The target is a bacterial integration host factor-like helix-two turn-helix domain-containing protein, possibly just one domain of it: MIPELTEEQRKANLEKAMKMRKERADIRAKLANGTYTVADVIYFADSHDKAAAGMRVKQMINALPGYGFKKTQALMRELGISESKRVGGLGVNQAKALIDRLGGE

The starting design is an 88-residue minibinder: SEEDELEELLDVFIYNFFEKMSKLLQLPPEEKAKALELLREAREELRNAREIAEALVKISPDPAPYREDIEMIERLTRDVEKLIKKYQ

A model of the two together, with the target as the first chain:
Amino acid sequence: MIPELTEEQRKANLEKAMKMRKERADIRAKLANGTYTVADVIYFADSHDKAAAGMRVKQMINALPGYGFKKTQALMRELGISESKRVGGLGVNQAKALIDRLGGE
Amino acid sequence: SEEDELEELLDVFIYNFFEKMSKLLQLPPEEKAKALELLREAREELRNAREIAEALVKISPDPAPYREDIEMIERLTRDVEKLIKKYQ
């Protein structure tokens, strides 16, 4: 059953979506230029950062230099991480594996 | 598309949930009434997210991501319910 939304709620959700996209784009840009590591983004998600926690893991990895979609997919398959996993849903062992493999702290 | 619109709405409810949980973590420990209010609001965000994800499972030719989202939402809901009991 889909929630019934008023016009006000729809506008508010659109604004939140735009803010969310901008915040996630900023995280991806900082991963691309080395300002953030994978460990940083995982720690943000553990602290309930709203943009990081809901981000798909494949979108995080794809932001790293040298990680196109095929290489990202192959890594996630190797590590046993579902292609649909969100960063906030990573298990402890999955998070450690990503940090060990992709570099972090 | 209808799937794209619903997926974005799902993401917004998940985003709102984490926003409320972040505010909860920043509360002074004596603000128990405010903490309970945030938890109940966070639970409502999860309820809405669950409904959208279930709709996506029904309409999507590839429902696996949304089934995984439902599993995550169920885990988060259990965590929130445990915290609500702590404050009641």
């Amino acid at each position: 059953m889909i929630p019934e939304l008023t016009e006000e709620q729809r506008k508010a959700n659109l604004e939140k979506a735009m803010k969310m996209r901008k915040e996630r784009a900023d995280i991806r840009a900082k991963l691309a230029n080395g300002t953030y590591t994978v460990a940083d983004v995982i720690y943000f998600a553990d602290s309930h950062d709203k943009a990081a926690a809901g981000m798909r893991v494949k979108q995080m990895i794809n932001a790293l230099p040298g990680y196109g979609f095929k290489k990202t997919q192959a890594l996630m398959r190797e590590l046993g991480i579902s292609e649909s996993k969100r960063v906030g849903g990573l298990g402890v062992n999955q998070a450690k594996a990503l940090i060990d493999r992709l570099g972090g702290e | 598309s209808e799937e794209d619109e619903l997926e974005e709405l799902l993401d917004v409810f998940i985003y709102n949930f984490f926003e409320k949980m972040s505010k909860l973590l920043q509360l002074p420990p004596e603000e128990k009434a405010k903490a309970l209010e945030l938890l109940r609001e966070a639970r409502e965000e999860l309820r809405n997210a669950r409904e959208i994800a279930e709709a996506l499972v029904k309409i999507s030719p590839d429902p696996a991501p949304y089934r995984e989202d439902i599993e995550m939402i169920e885990r988060l809901t259990r965590d929130v319910e445990k915290l609500i009991k702590k404050y009641q």

The site is rich in positive charge. The binder's first helix lies against target K16, M20, R21 and R24 and reaches a loop carrying H48 and K50. Its second helix meets the target's N-terminus, and its third faces target R56 and the loop around R86.

All structures and outcomes here are computed rather than measured, with each mutation's effect inferred from a predicted interface. Each step mutates the best binder so far, called the reference.

Step 1. What does Y15W do? Binder Y15, in the first helix, rests against target K16, M20, E23, K50 and A51 and hydrogen bonds to E23.

Result: The mutation is predicted to be neutral, and Y15 stays. Tryptophan trades target K16 for K19 and loses the hydrogen bond, which suggests that the ring matters more than the hydroxyl.

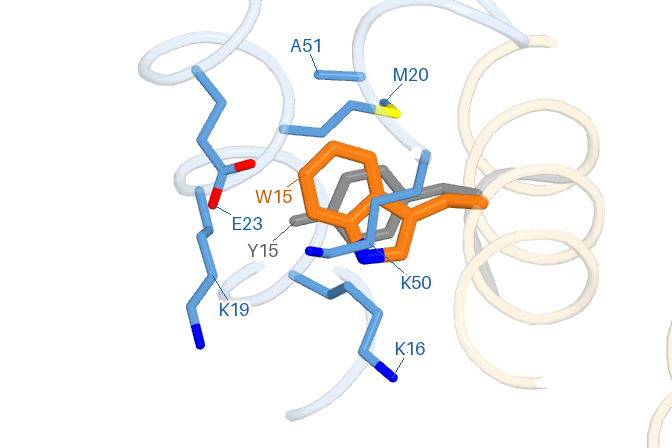
Y15W, with the old side chain in gray, the new one in orange, and target K16, K19, M20, E23, K50 and A51 in blue. Each close-up shows one of several predicted models, with close polar atoms joined by dashes; the discussion ignores those that don't recur across predictions.

Step 2. How does E8Y fare? In the first helix, binder E8 touches target A17 and forms a salt bridge with R21.

Result: It ranks lower and is dropped. Tyrosine still contacts and hydrogen bonds to target R21, but a neutral side chain is probably a poor substitute for the charge pair.

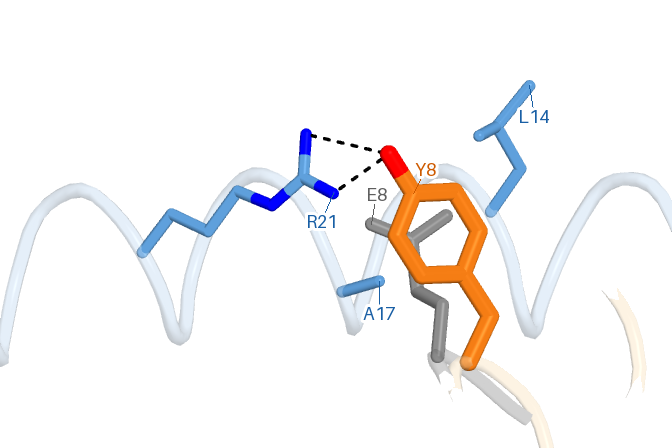
E8Y beside target L14, A17 and R21.

Step 3. What about S22Q? Binder S22, late in the first helix, only grazes target H48.

Result: This is expected to help, and Q22 joins the reference. Glutamine lies against target H48 and D49 and hydrogen bonds to the backbone of K50. Its longer reach is the likely advantage.

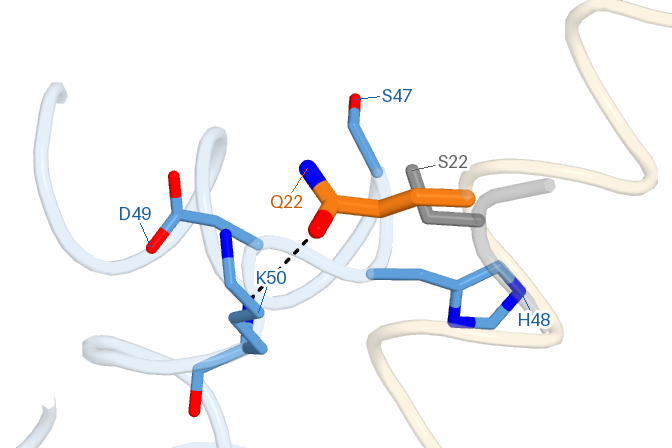
S22Q with target S47, H48, D49 and K50.

Step 4. What follows from D69S? Binder D69, in the third helix, forms salt bridges with target R56 and R86.

Result: The design ranks far lower, so D69 remains. Serine loses both bridges and only brushes target R86. The arginines appear to need a negative partner here.

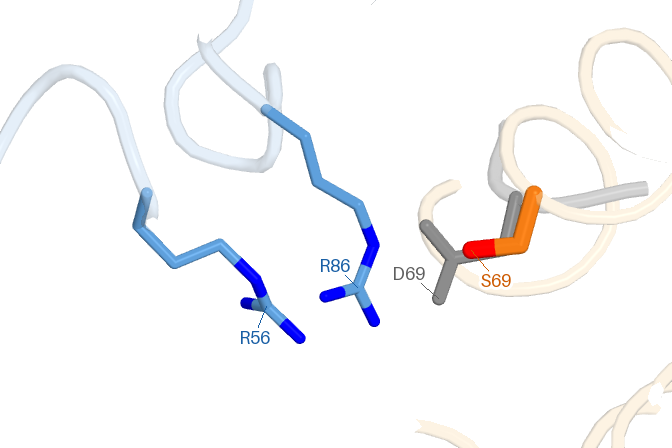
D69S with target R56 and R86.

Step 5. Does A64S change anything? Binder A64, in the third helix, has only marginal contact with target S84.

Result: It is predicted to be harmless but is not adopted. Serine makes no lasting target contact, consistent with a position on the rim of the site.

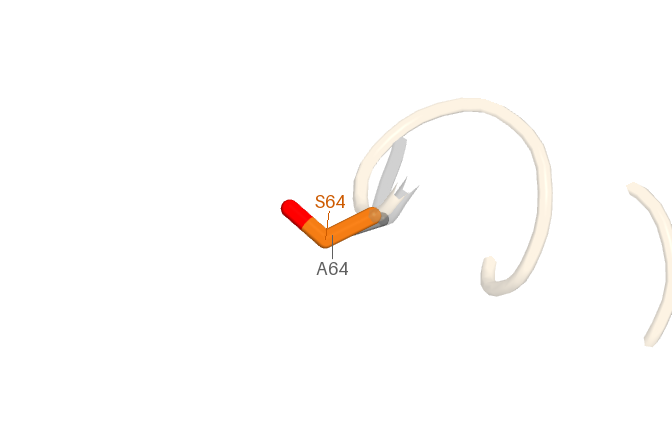
A64S, with no target residue near enough to draw.

Step 6. What is the effect of Q22A? Binder Q22 contacts target H48, D49 and the backbone of K50.

Result: The mutation is expected to hurt, and glutamine is retained. Alanine, like the original serine, scarcely reaches target H48, supporting the idea that length matters here.

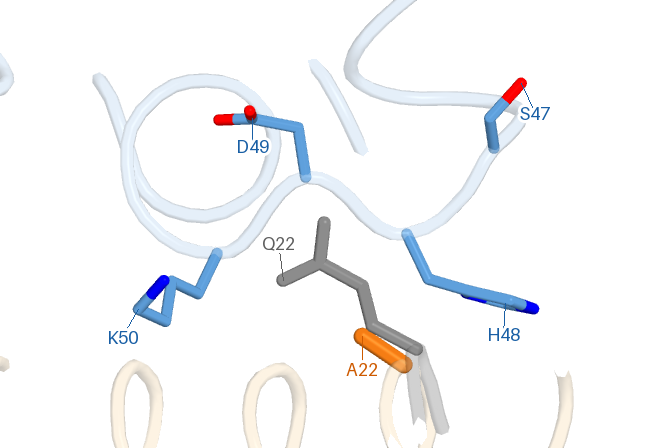
Q22A with target S47, H48, D49 and K50.

Step 7. What happens with Y15E? The binder's tyrosine sits between the target helix bearing K16, M20 and E23 and the loop bearing K50 and A51.

Result: It is predicted to be strongly deleterious and is discarded. No reliable binding arrangement emerges, so new contacts cannot be read. Losing the ring and putting a negative charge near target E23 are plausible causes.

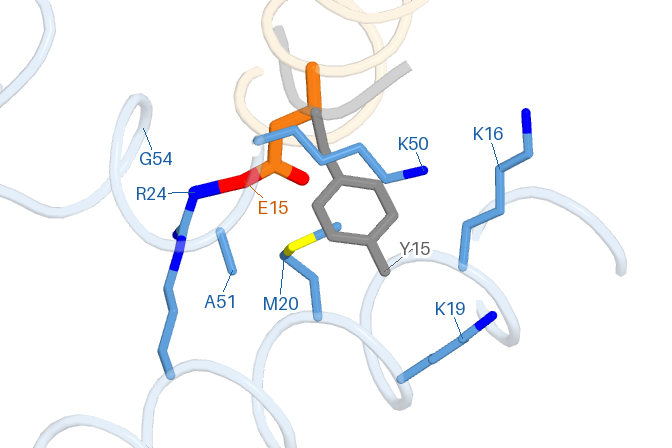
Y15E with target K16, K19, M20, R24, K50, A51 and G54.

Step 8. How does L6A compare? Binder L6, early in the first helix, leans on target I2.

Result: It ranks about level with the reference, which keeps L6. Alanine still touches target I2, so leucine's extra bulk seems dispensable.

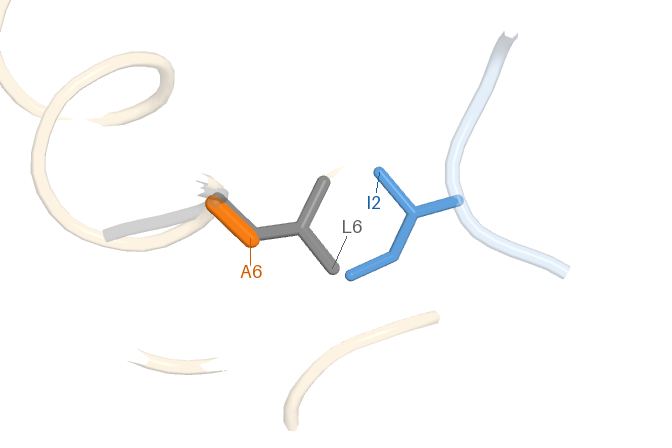
L6A beside target I2.

Step 9. What does E51L do? From the second helix, binder E51 skims target M1 and P3.

Result: The change is predicted to be neutral and is not kept. Leucine settles against target P3, but this peripheral contact apparently adds little.

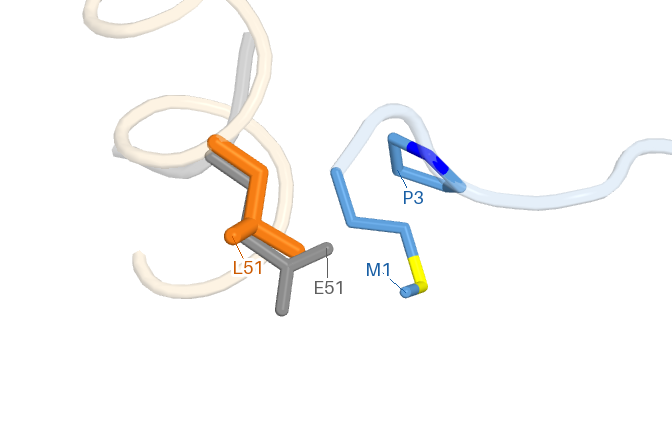
E51L with target M1 and P3.

Step 10. What comes of I14L? Binder I14, in the first helix, lies against target R86.

Result: It is expected neither to help nor to hurt, and I14 stays. Leucine also contacts target R86, so either branching pattern seems to fit.

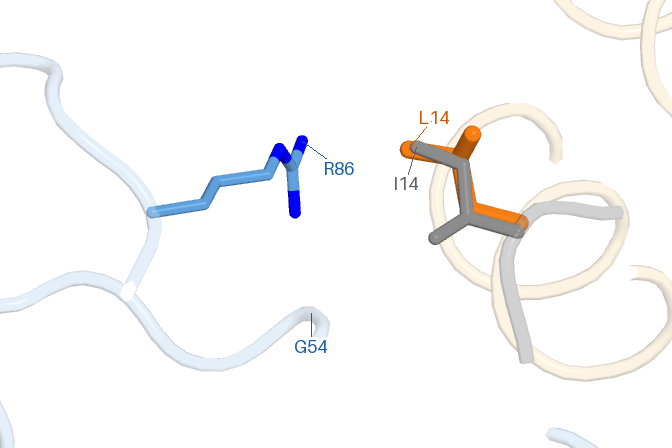
I14L with target G54 and R86.

Step 11. How does E19W fare? Binder E19, in the first helix, forms a salt bridge with target K16 and touches K50.

Result: This is predicted to be very harmful and is rejected. Tryptophan keeps the contact with target K50 but loses the bridge, and binder Y15 also loses touch with target K16. The glutamate may both balance that lysine's charge and hold it in place.

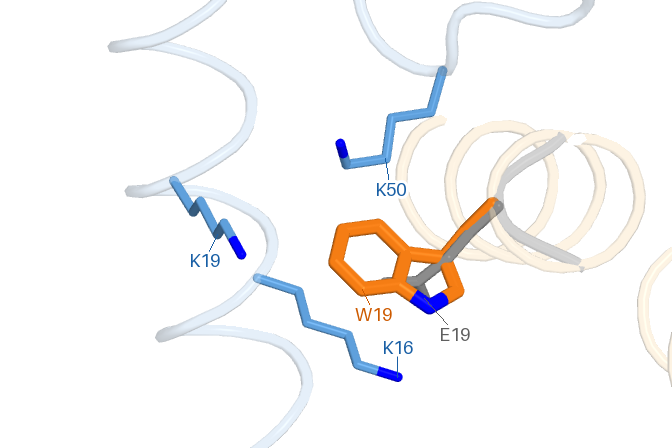
E19W with target K16, K19 and K50.

Step 12. What about M72F? Binder M72, in the third helix, contacts target R86 and G89.

Result: The design ranks higher and becomes the reference, now carrying Q22 and F72. Phenylalanine keeps those contacts and adds target G88, while binder E51 comes to rest on target P3. Glycines leave the backbone accessible, which probably suits a flat ring.

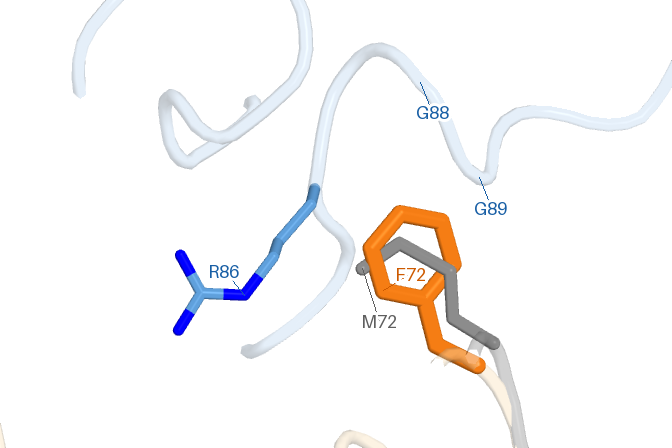
M72F with target R86, G88 and G89.

Step 13. Does K58R make a difference? Binder K58, in the second helix, has no consistent contact with the target.

Result: The swap is predicted to be neutral, and K58 remains. Arginine preserves the charge and only just reaches target M1, likely too little to matter.

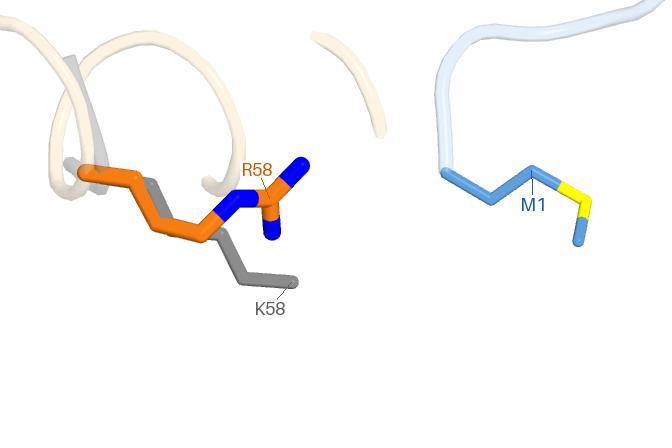
K58R near target M1.

Step 14. What happens with L24I? Binder L24, in the first helix, makes no stable target contact.

Result: It ranks about the same and is not carried forward. Isoleucine does not engage the target either. Binder Q22 loses its hydrogen bond to target K50, hinting that this bond is not the whole of glutamine's benefit.

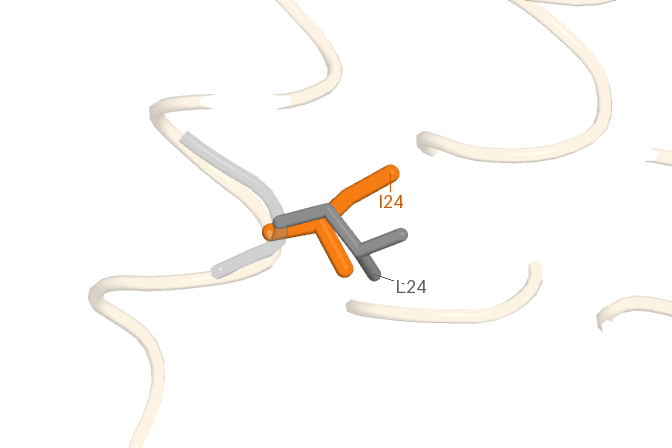
L24I, with no target residue close enough to show.

Step 15. What does Y15D do? The binder's tyrosine covers target K16, M20, K50 and A51 and hydrogen bonds to E23.

Result: It is expected to hurt badly, so Y15 stays. Aspartate touches target M20 and K50 and forms a salt bridge with R24, while binder D11 loses target M20 and R24, and binder E7 loses a bridge to target R56. New contacts from binder F13 and E51 to the target's N-terminus do not compensate. With tryptophan tolerated and both acids costly, the position appears to need a large, uncharged ring.

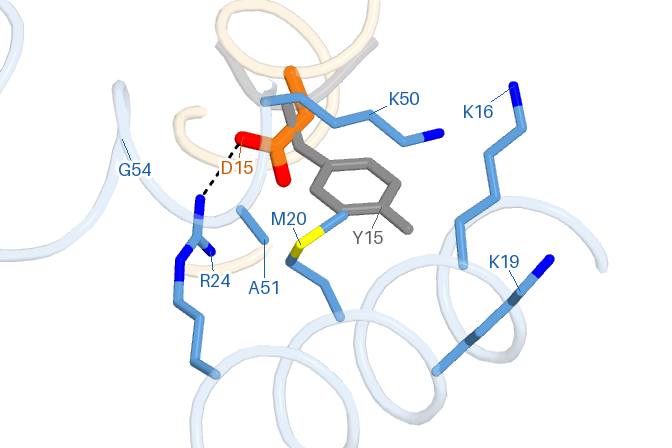
Y15D with target K16, K19, M20, R24, K50, A51 and G54.

Step 16. How does L10F compare? Binder L10, in the first helix, lightly brushes target R86.

Result: The design ranks far lower and is set aside. Phenylalanine presses on target R86, but binder I14 loses its contact there. The bridge from binder E7 to target R56 and the hydrogen bond from binder Q22 to target K50 also disappear. The ring may crowd the site and shift the helix.

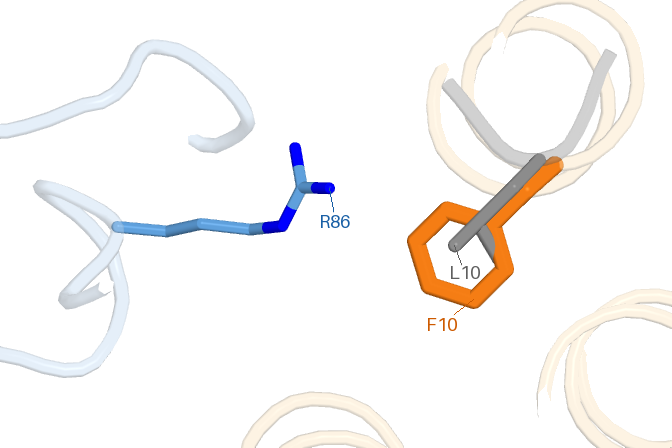
L10F beside target R86.

Step 17. What does E51L do with F72 present? In this reference, binder E51 rests on target P3.

Result: It is again predicted to be neutral, and E51 stays. Leucine makes the same contact, suggesting that charge matters little here. Binder Q22 loses touch with target D49 at no evident cost.

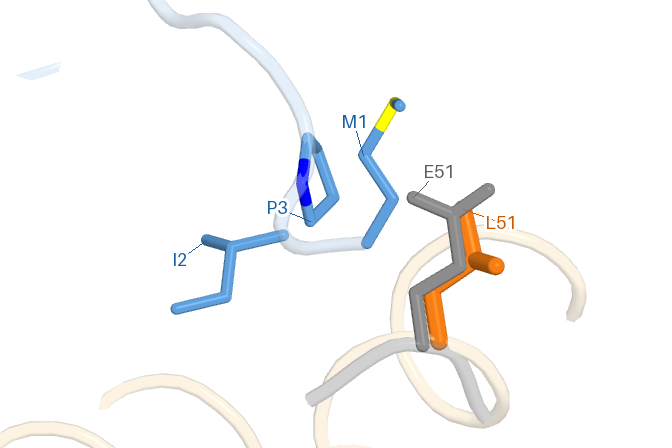
E51L with target M1, I2 and P3.

The best design carries S22Q and M72F and ranks far higher than the start: SEEDELEELLDVFIYNFFEKMQKLLQLPPEEKAKALELLREAREELRNAREIAEALVKISPDPAPYREDIEFIERLTRDVEKLIKKYQ

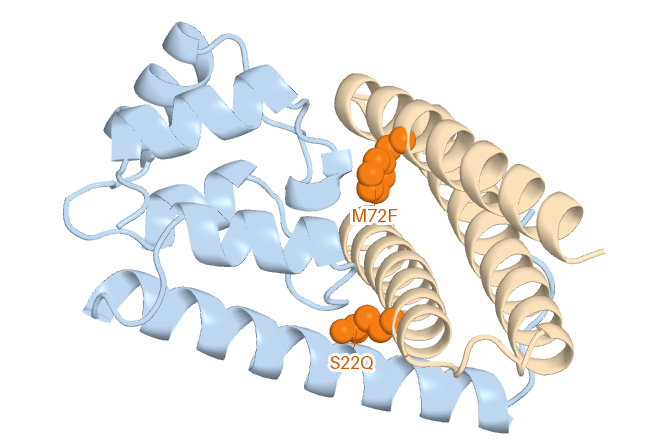
The final complex, with the target in pale blue, the binder in pale orange, and the S22Q and M72F side chains as orange spheres.

The predictions favor a binder that meets this target's positive charges with well-placed acids: D69 for target R56 and R86, E19 for target K16, and E8 for target R21. Binder E7, D11 and E68 also form modelled salt bridges, though none is tested by mutation. The predictions also favor an aromatic ring at binder position 15, between target M20 and K50, a glutamine at 22 to reach the target's H48 loop, and a phenylalanine at 72 against target G88 and G89.

Binder positions 6, 14, 24, 51, 58 and 64 accept the substitutions tried without predicted gain. The changes to avoid are removing the acids at 8, 19 or 69, placing an acid at 15, shortening the side chain at 22, and adding a bulky ring at 10.